# Side-chain preferences of a nanobody modelled against HesB

The target is the Fe-S cluster assembly protein HesB from Nocardioides, or possibly one domain of it, and the binder is a nanobody.

Target sequence: MFTLTHQAHEAVRQISSSGTTAEVPGLRISRRSDRPTFAVRRAAAPQEMDRVVEHDGARVYLAPIAALRFADSVLDVRTDQSGRLEFIVRDHDDD

Starting nanobody: ELQLVESGGGLVQAGGSLTVSCAASGFPIRSFLLGWSRQAPGKERELVAAINRKGWTLYADTVKGRFTISRDNAKNTLYLQMNSLKPEDTAMYYCAAERLGVGYSPLEDKIYWGQGTQVTVSG

Predicted structure:
């Protein structure tokens, strides 16, 4: 199951609370077309085929290939050396 | 060390069926995101189908209902059953395996590709 650490949950909740009443903001994770990486960006709403992961006001939108890739992954966030938030992902082993 | 080898491609008449296989060695496929992509001459490589460790699947709209991805973890082999083939399905078909790095990684996968198997649909 895709899950969030406490820090990631708080960061995503802030994103989700930031839009107008007509928007459903969330963090969207999608596959880049030009390389084997995923893009993370704020989205005003989910796209039609996105998988929506919602916990307590925090919304993550997983594009179809991201939903398959991150089915058992943990979203975390850390501060880089410049003080900016960087979202990161790791698999948690369900041994 | 890690290798993916596709096989089973060939020439087939429109409306026919074909199964392509991808044998993996050097790693167990059950822990990877697995997929088939294809590339026709003059076109970009496109995802055809994917299957994750839970058995969840994704298909391109152009093949949905006609193609089936599956895997056999005991044989360490990925399959693509292609039915109702059309000339537009003519392409080099590649299998791929993706695994995240360990630790605090950005959203970046390590992807292993096979060398491909040619499928040609005539008619």
């Amino acid at each position: 199951m895709f899950t969030l650490t406490h820090q990631a949950h708080e960061a995503v909740r802030q994103i989700s609370s930031s839009g107008t009443t007509a928007e459903v903001p969330g963090l969207r994770i999608s596959r880049r077309s030009d390389r084997p990486t995923f893009a993370v960006r704020r989205a005003a709403a989910p796209q039609e085929m996105d998988r929506v992961v919602e916990h307590d006001g925090a919304r993550v939108y997983l594009a179809p290939i991201a939903a398959l890739r991150f089915a058992d992954s943990v979203l975390d966030v850390r501060t880089d050396q410049s003080g900016r938030l960087e979202f990161i992902v790791r698999d948690h082993d369900d041994d | 060390e890690l290798q993916l080898v596709e096989s089973g491609g060939g020439l087939v008449q429109a409306g026919g069926s074909l199964t392509v296989s991808c044998a993996a060695s050097g790693f167990p496929i059950r822990s990877f995101l697995l997929g088939w992509s294809r590339q026709a001459p003059g076109k970009e490589r496109e995802l055809v189908a994917a299957i994750n460790r839970k058995g969840w699947t994704l298909y391109a709209d152009t093949v949905k209902g006609r193609f089936t991805i599956s895997r056999d973890n005991a044989k360490n082999t990925l399959y693509l059953q292609m039915n109702s083939l059309k000339p537009e399905d003519t392409a080099m078909y590649y299998c791929a395996a993706e695994r995240l790095g360990v630790g605090y990684s950005p959203l970046e996968d390590k992807i292993y590709w096979g060398q491909g198997t040619q499928v040609t649909v005539s008619g």

Residues are numbered sequentially along each chain, without an antibody scheme. Every structure and every effect on binding described here is a computational judgement, and none is measured.

The site spans a helix (P64 to F70), the loop after it, a loop running through R31 and F38, and a strand around I88. The nanobody's CDR1 and CDR2 cover the helix and its following loop, while CDR3 reaches across the remainder. Each step compares a variant with the incumbent, the best design up to that point.

## 1. I111→W

The binder with I111→W is predicted to underperform the incumbent. In CDR3, I111 rests against target P36, whereas the tryptophan variant cannot be placed reliably. The indole may be a poor shape for this small nonpolar contact.

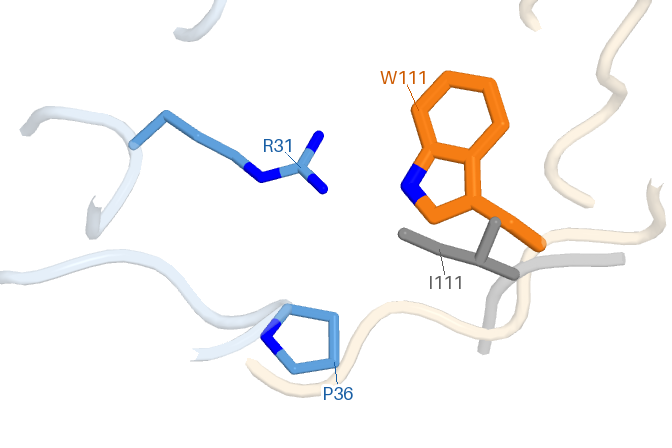
I111→W beside target R31 and P36, with the old side chain gray, the new one orange and the target's residues blue. Here and below, any dashes link polar atoms that lie close in one sampled model; the text goes by what most predictions agree on, which may be fewer bonds.

## 2. L100→I and P106→Q

The CDR3 pair L100→I and P106→Q is computed to destabilize binding. Binder L100 lies against target R69 and D91, and P106 only grazes E86 and I88. The variant yields no dependable structure, so the cost cannot be assigned to either the altered branching or the lost proline ring.

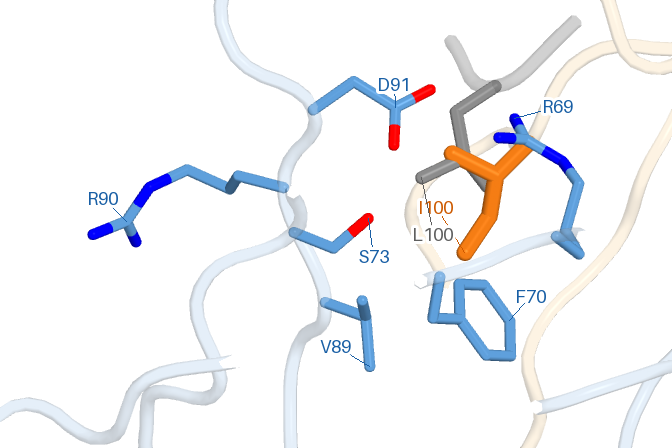
L100→I among target R69, F70, V89, R90 and D91.

## 3. L33→D and K54→Y

With L33→D and K54→Y, predicted binding comes out weaker than the incumbent's. L33 in CDR1 meets target L68 and R69, while K54 in CDR2 touches A71 and forms a salt bridge with D72. The new binding mode is uncertain. Placing a carboxylate beside a leucine and removing a charge pair could each be responsible.

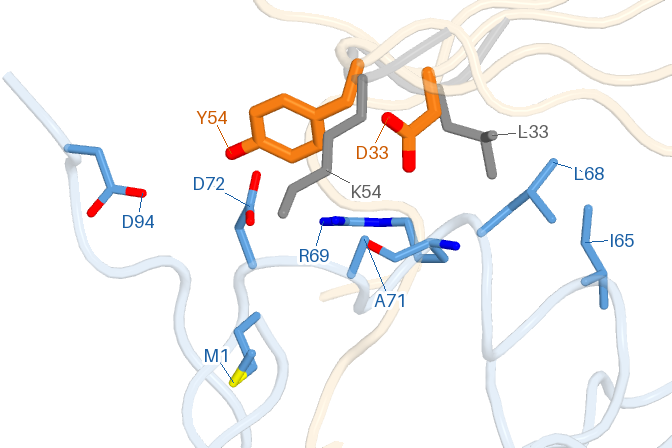
K54→Y and L33→D, laid onto the incumbent's pose, near target L68, R69, A71 and D72.

## 4. T57→E

Given T57→E, the binder is expected to bind about as well as before. Either side chain at this CDR2 position merely brushes target L68, which may explain the indifference to charge. Binder Y104 loses its contact with target I88 at no evident cost, and the incumbent stays.

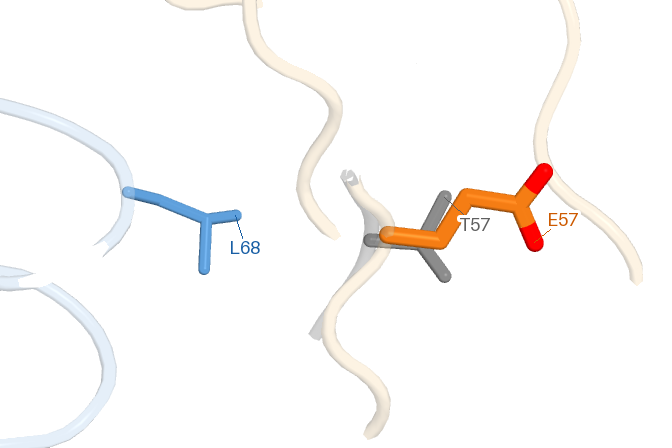
T57→E next to target L68.

## 5. W56→R

For W56→R, the predicted outcome is a loss of affinity. The CDR2 tryptophan lies against target R51 and A71, and the arginine variant has no well-defined placement. A plausible reading is that a positive charge suits the neighbourhood of R51 less well than a broad aromatic face.

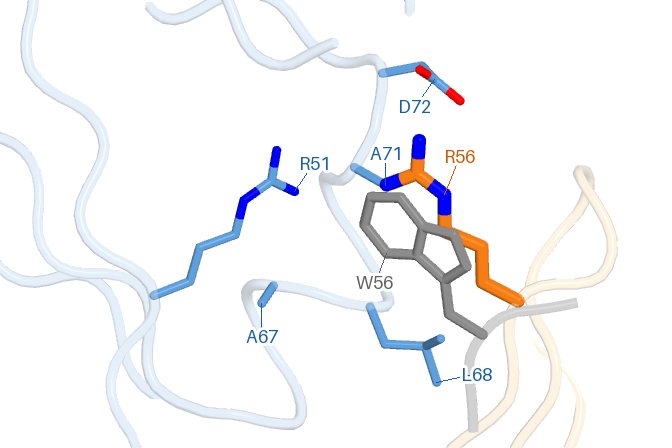
W56→R with target R51, L68, A71 and D72.

## 6. I111→A

The computed verdict on I111→A is that binding worsens. The variant's pose is unresolved, but alanine probably falls short of target P36, which isoleucine reaches. Since tryptophan also loses here, the position appears to prefer a medium-sized nonpolar side chain.

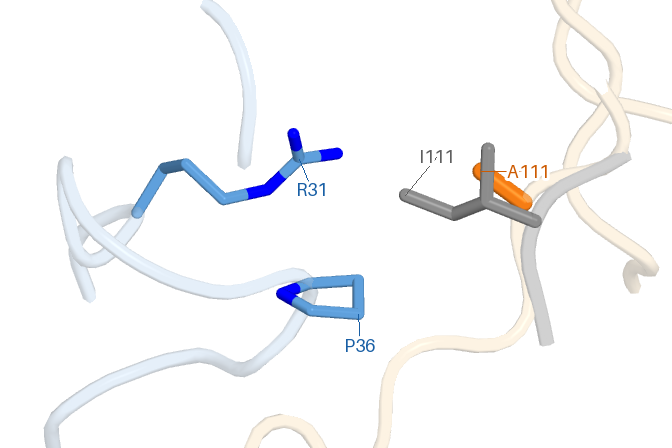
I111→A, superimposed on the incumbent's pose, beside target R31 and P36.

## 7. L33→F and E98→R

The binder with L33→F and E98→R underperforms the incumbent in the prediction, and its position on the target is unclear. Phenylalanine adds bulk where L33 meets target L68 and R69. In CDR3, arginine reverses the charge that paired E98 with target R31. Crowding, repulsion or both could account for the result.

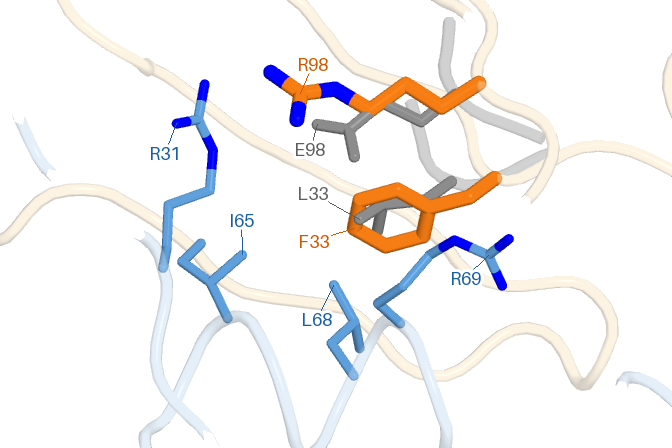
L33→F and E98→R near target R31, I65, L68 and R69.

## 8. L33→V

L33→V is modelled as destabilizing for binding. Valine stays nonpolar but is shorter and branches nearer the backbone, so it may miss target L68 and R69, although no trustworthy structure confirms this. All the replacements of L33 lose, but only this one isolates the position.

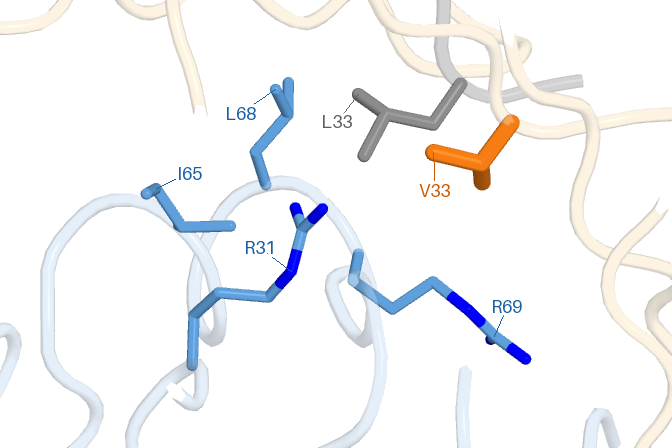
L33→V with target R31, I65, L68 and R69.

## 9. P106→T

With P106→T, computed binding is weaker than the incumbent's. Proline scarcely touches target E86 and I88, and the variant is not placed with confidence, so contacts do not explain the loss. The ring may instead constrain CDR3, positioning binder L107 for its backbone hydrogen bond with target F38.

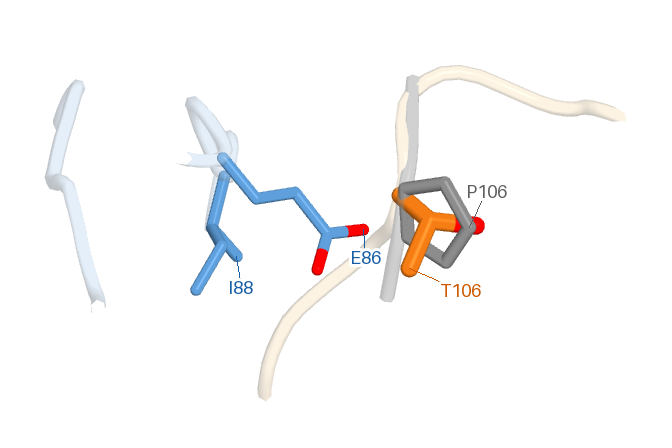
P106→T beside target E86 and I88.

## 10. L58→V

If the binder is given L58→V, it is expected to bind worse. L58 in CDR2 covers a nonpolar patch of the target helix made of P64, I65 and L68. The variant's contacts cannot be read reliably, but valine may be too short to span that patch. The starting design remains the incumbent.

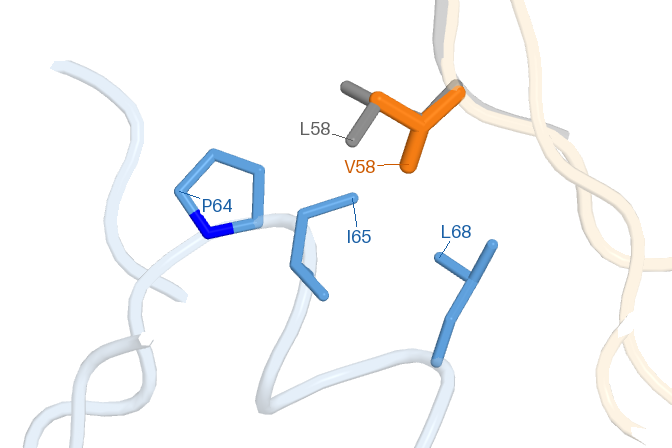
L58→V facing target P64, I65 and L68.

## 11. K54→R

The predicted verdict on K54→R is greatly improved binding, and this variant becomes the incumbent. Arginine keeps the salt bridge to target D72 and gives up lysine's contact with A71. Elsewhere, binder W56 gains target L68, and binder Y104 gains target V89. The flat guanidinium group may engage the carboxylate with better geometry, though these modest changes only partly explain so large a gain.

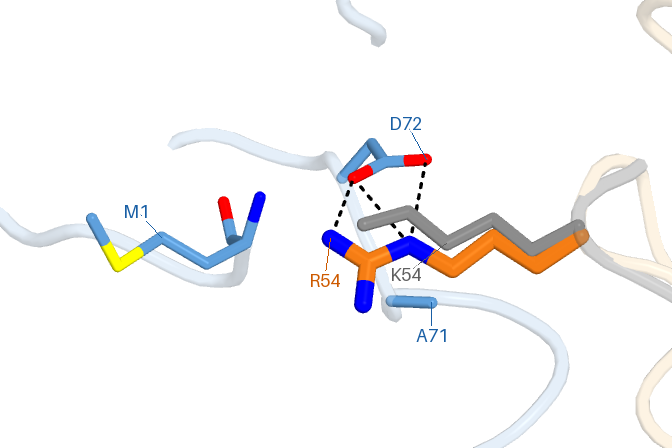
K54→R with target M1, A71 and D72.

## 12. R54→Y and L107→M

The binder with R54→Y and L107→M is predicted to fall behind the incumbent. Tyrosine touches target A71 and D72, but offers D72 a hydrogen bond in place of the salt bridge. In CDR3, methionine retains the backbone bond to target F38 and most of leucine's packing, exchanging F87 for I29 and I88. The lost charge pair is a likely cause, although a cost from methionine cannot be excluded.

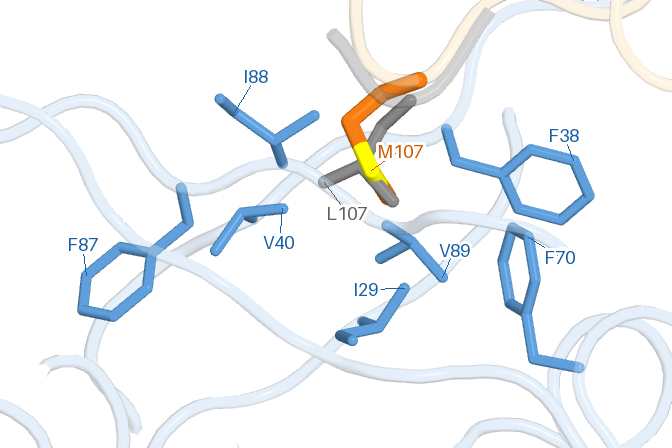
L107→M among target I29, F38, V40, F70, F87, I88 and V89.

## 13. L58→F and Y104→D

Together, L58→F and Y104→D are computed to be roughly neutral, and neither is kept. Phenylalanine holds target P64 and I65 but loses L68, while framework L47 gains I65. In CDR3, aspartate trades tyrosine's packing on target I88, V89 and R90, and its hydrogen bond to R90, for a salt bridge with R90. Target V89 also loses its contact with binder L100 and its backbone bond with S105. Gains and losses may simply cancel.

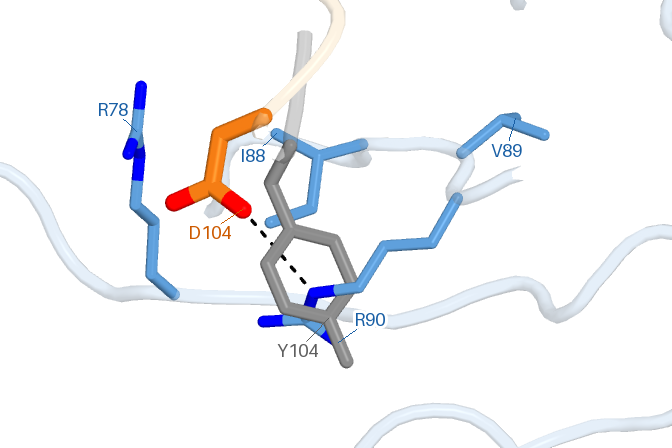
Y104→D near target R78, I88, V89 and R90.

## 14. L100→S

With L100→S, predicted binding comes out stronger, and the mutation is carried forward. In the incumbent, leucine lies against target V89, R90 and D91. Serine instead hydrogen-bonds to D91, with a backbone bond as well, suggesting that a small polar group suits this acidic neighbour better. Binder L33 also gains target I65, while Y104 loses V89.

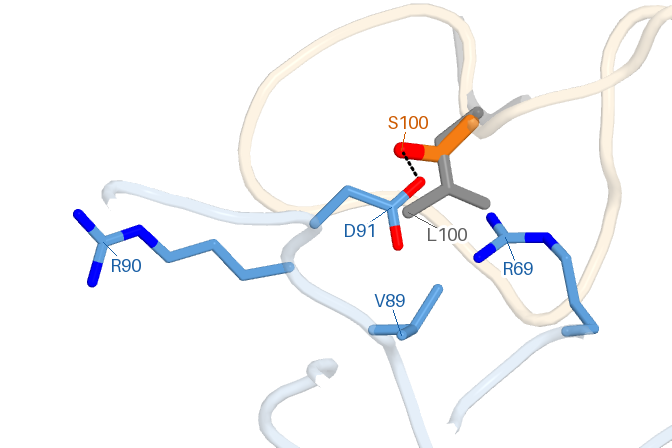
L100→S with target R69, V89, R90 and D91.

## 15. E98→M

Given E98→M, the binder is expected to bind far worse. Methionine finds contacts with target F38 and R69 but forfeits the salt bridge to R31. Along the target helix, I65 exchanges binder L33 for L47, and L68 loses binder W56. New packing apparently cannot replace the charge pair, a reading consistent with step 7.

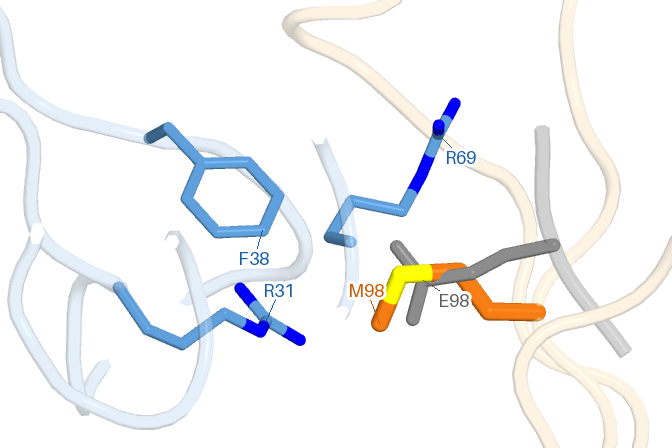
E98→M among target R31, F38 and R69.

## 16. D109→L

The computed verdict on D109→L is much worsened binding. This CDR3 position keeps its backbone bond and packing with target P36 and gains F38, but loses its packing and salt bridge with R69. Binder S100 now hydrogen-bonds to R69 and S105 touches target E86, while W56 leaves L68. As with R31, a target arginine seems to need an acidic partner.

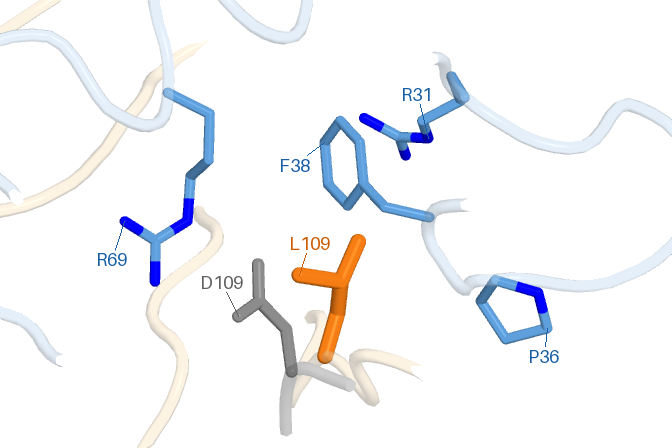
D109→L beside target R31, P36, F38 and R69.

## 17. A50→M and Y104→W

The binder with A50→M and Y104→W is predicted to outbind the incumbent, and replaces it. In CDR2, alanine hardly reaches target I65 and L68, whereas methionine settles against I65, which binder L33 releases. Tryptophan keeps tyrosine's contacts with target D76, I88 and R90 and extends to T5, V74 and V89. Binder S100 adds a hydrogen bond to target R69. Both larger side chains plausibly cover unused surface, but their contributions cannot be separated.

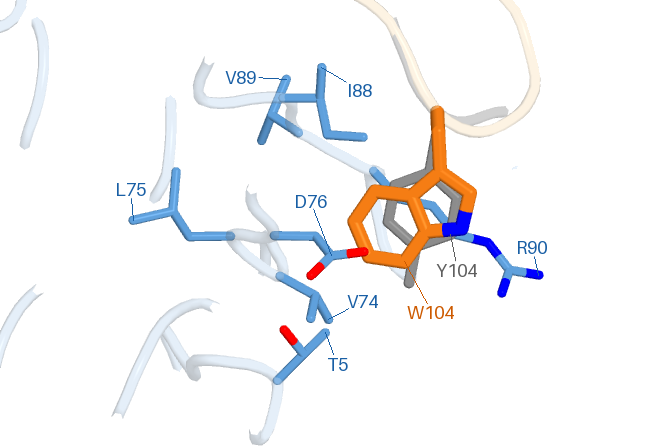
Y104→W with target T5, V74, D76, I88, V89 and R90.

## 18. M50→W and N52→Y

For M50→W with N52→Y, the prediction is a large loss of affinity. In the incumbent's CDR2, M50 touches target I65, while N52 lies against L68 and hydrogen-bonds to its backbone. No credible pose emerges for the variant. The aromatic rings may crowd the helix, and tyrosine is unlikely to reproduce asparagine's short-range bond.

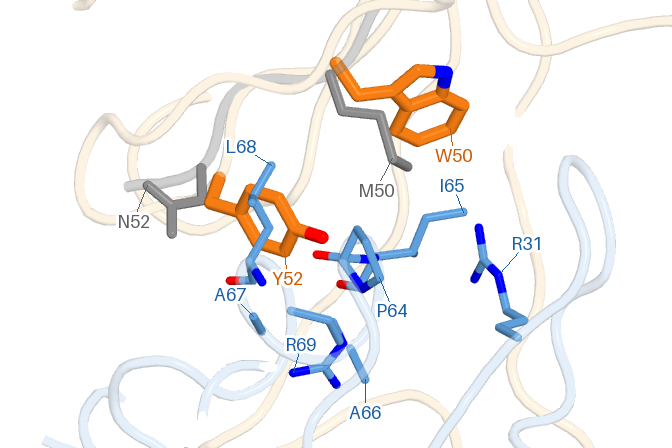
M50→W and N52→Y, laid onto the incumbent's pose, near target R31 and P64 to R69.

## The resulting design and what the site favors

The best design is that of step 17, which carries A50→M, K54→R, L100→S and Y104→W. It is predicted to bind far better than the start, through a confidently modelled interface.

Final nanobody: ELQLVESGGGLVQAGGSLTVSCAASGFPIRSFLLGWSRQAPGKERELVAMINRRGWTLYADTVKGRFTISRDNAKNTLYLQMNSLKPEDTAMYYCAAERSGVGWSPLEDKIYWGQGTQVTVSG

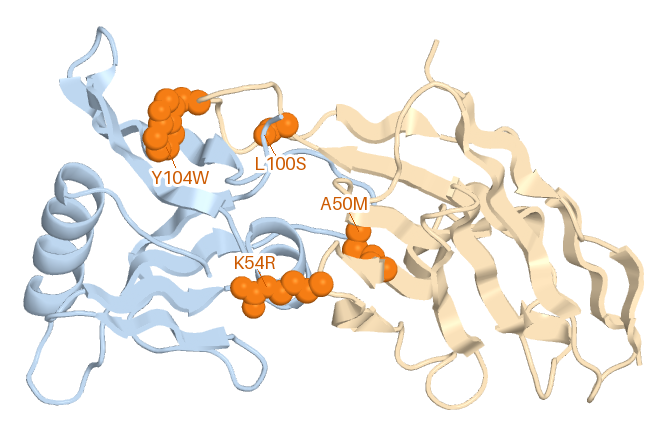
The whole final complex, with the target pale blue, the binder pale orange and the side chains that differ from the start as orange spheres.

The predictions favor complementary charges: acidic binder residues at 98 and 109 opposite target R31 and R69, and arginine at 54 opposite D72. At binder position 100 they prefer a small hydrogen-bonding serine to leucine beside target D91. Binder R30 and R53 also pair with target D93 in the final model, although neither is varied.

Around these polar contacts, the models favor nonpolar side chains of fitting size. Binder L33, M50 and L58 cover the target helix, with N52 bonded to its backbone and W56 against R51 and A71. In CDR3, L107 sits among target F38, F70 and V89, I111 meets P36, and proline at 106 may hold the loop's shape. W104 spreads over the target strands, though its benefit is seen only together with M50.

The predictions disfavor trading salt bridges for hydrophobic contact, shortening binder residues 33, 58 or 111, and replacing P106 with threonine or W56 with arginine. They also count against large aromatic rings at 111, or at 50 and 52 together.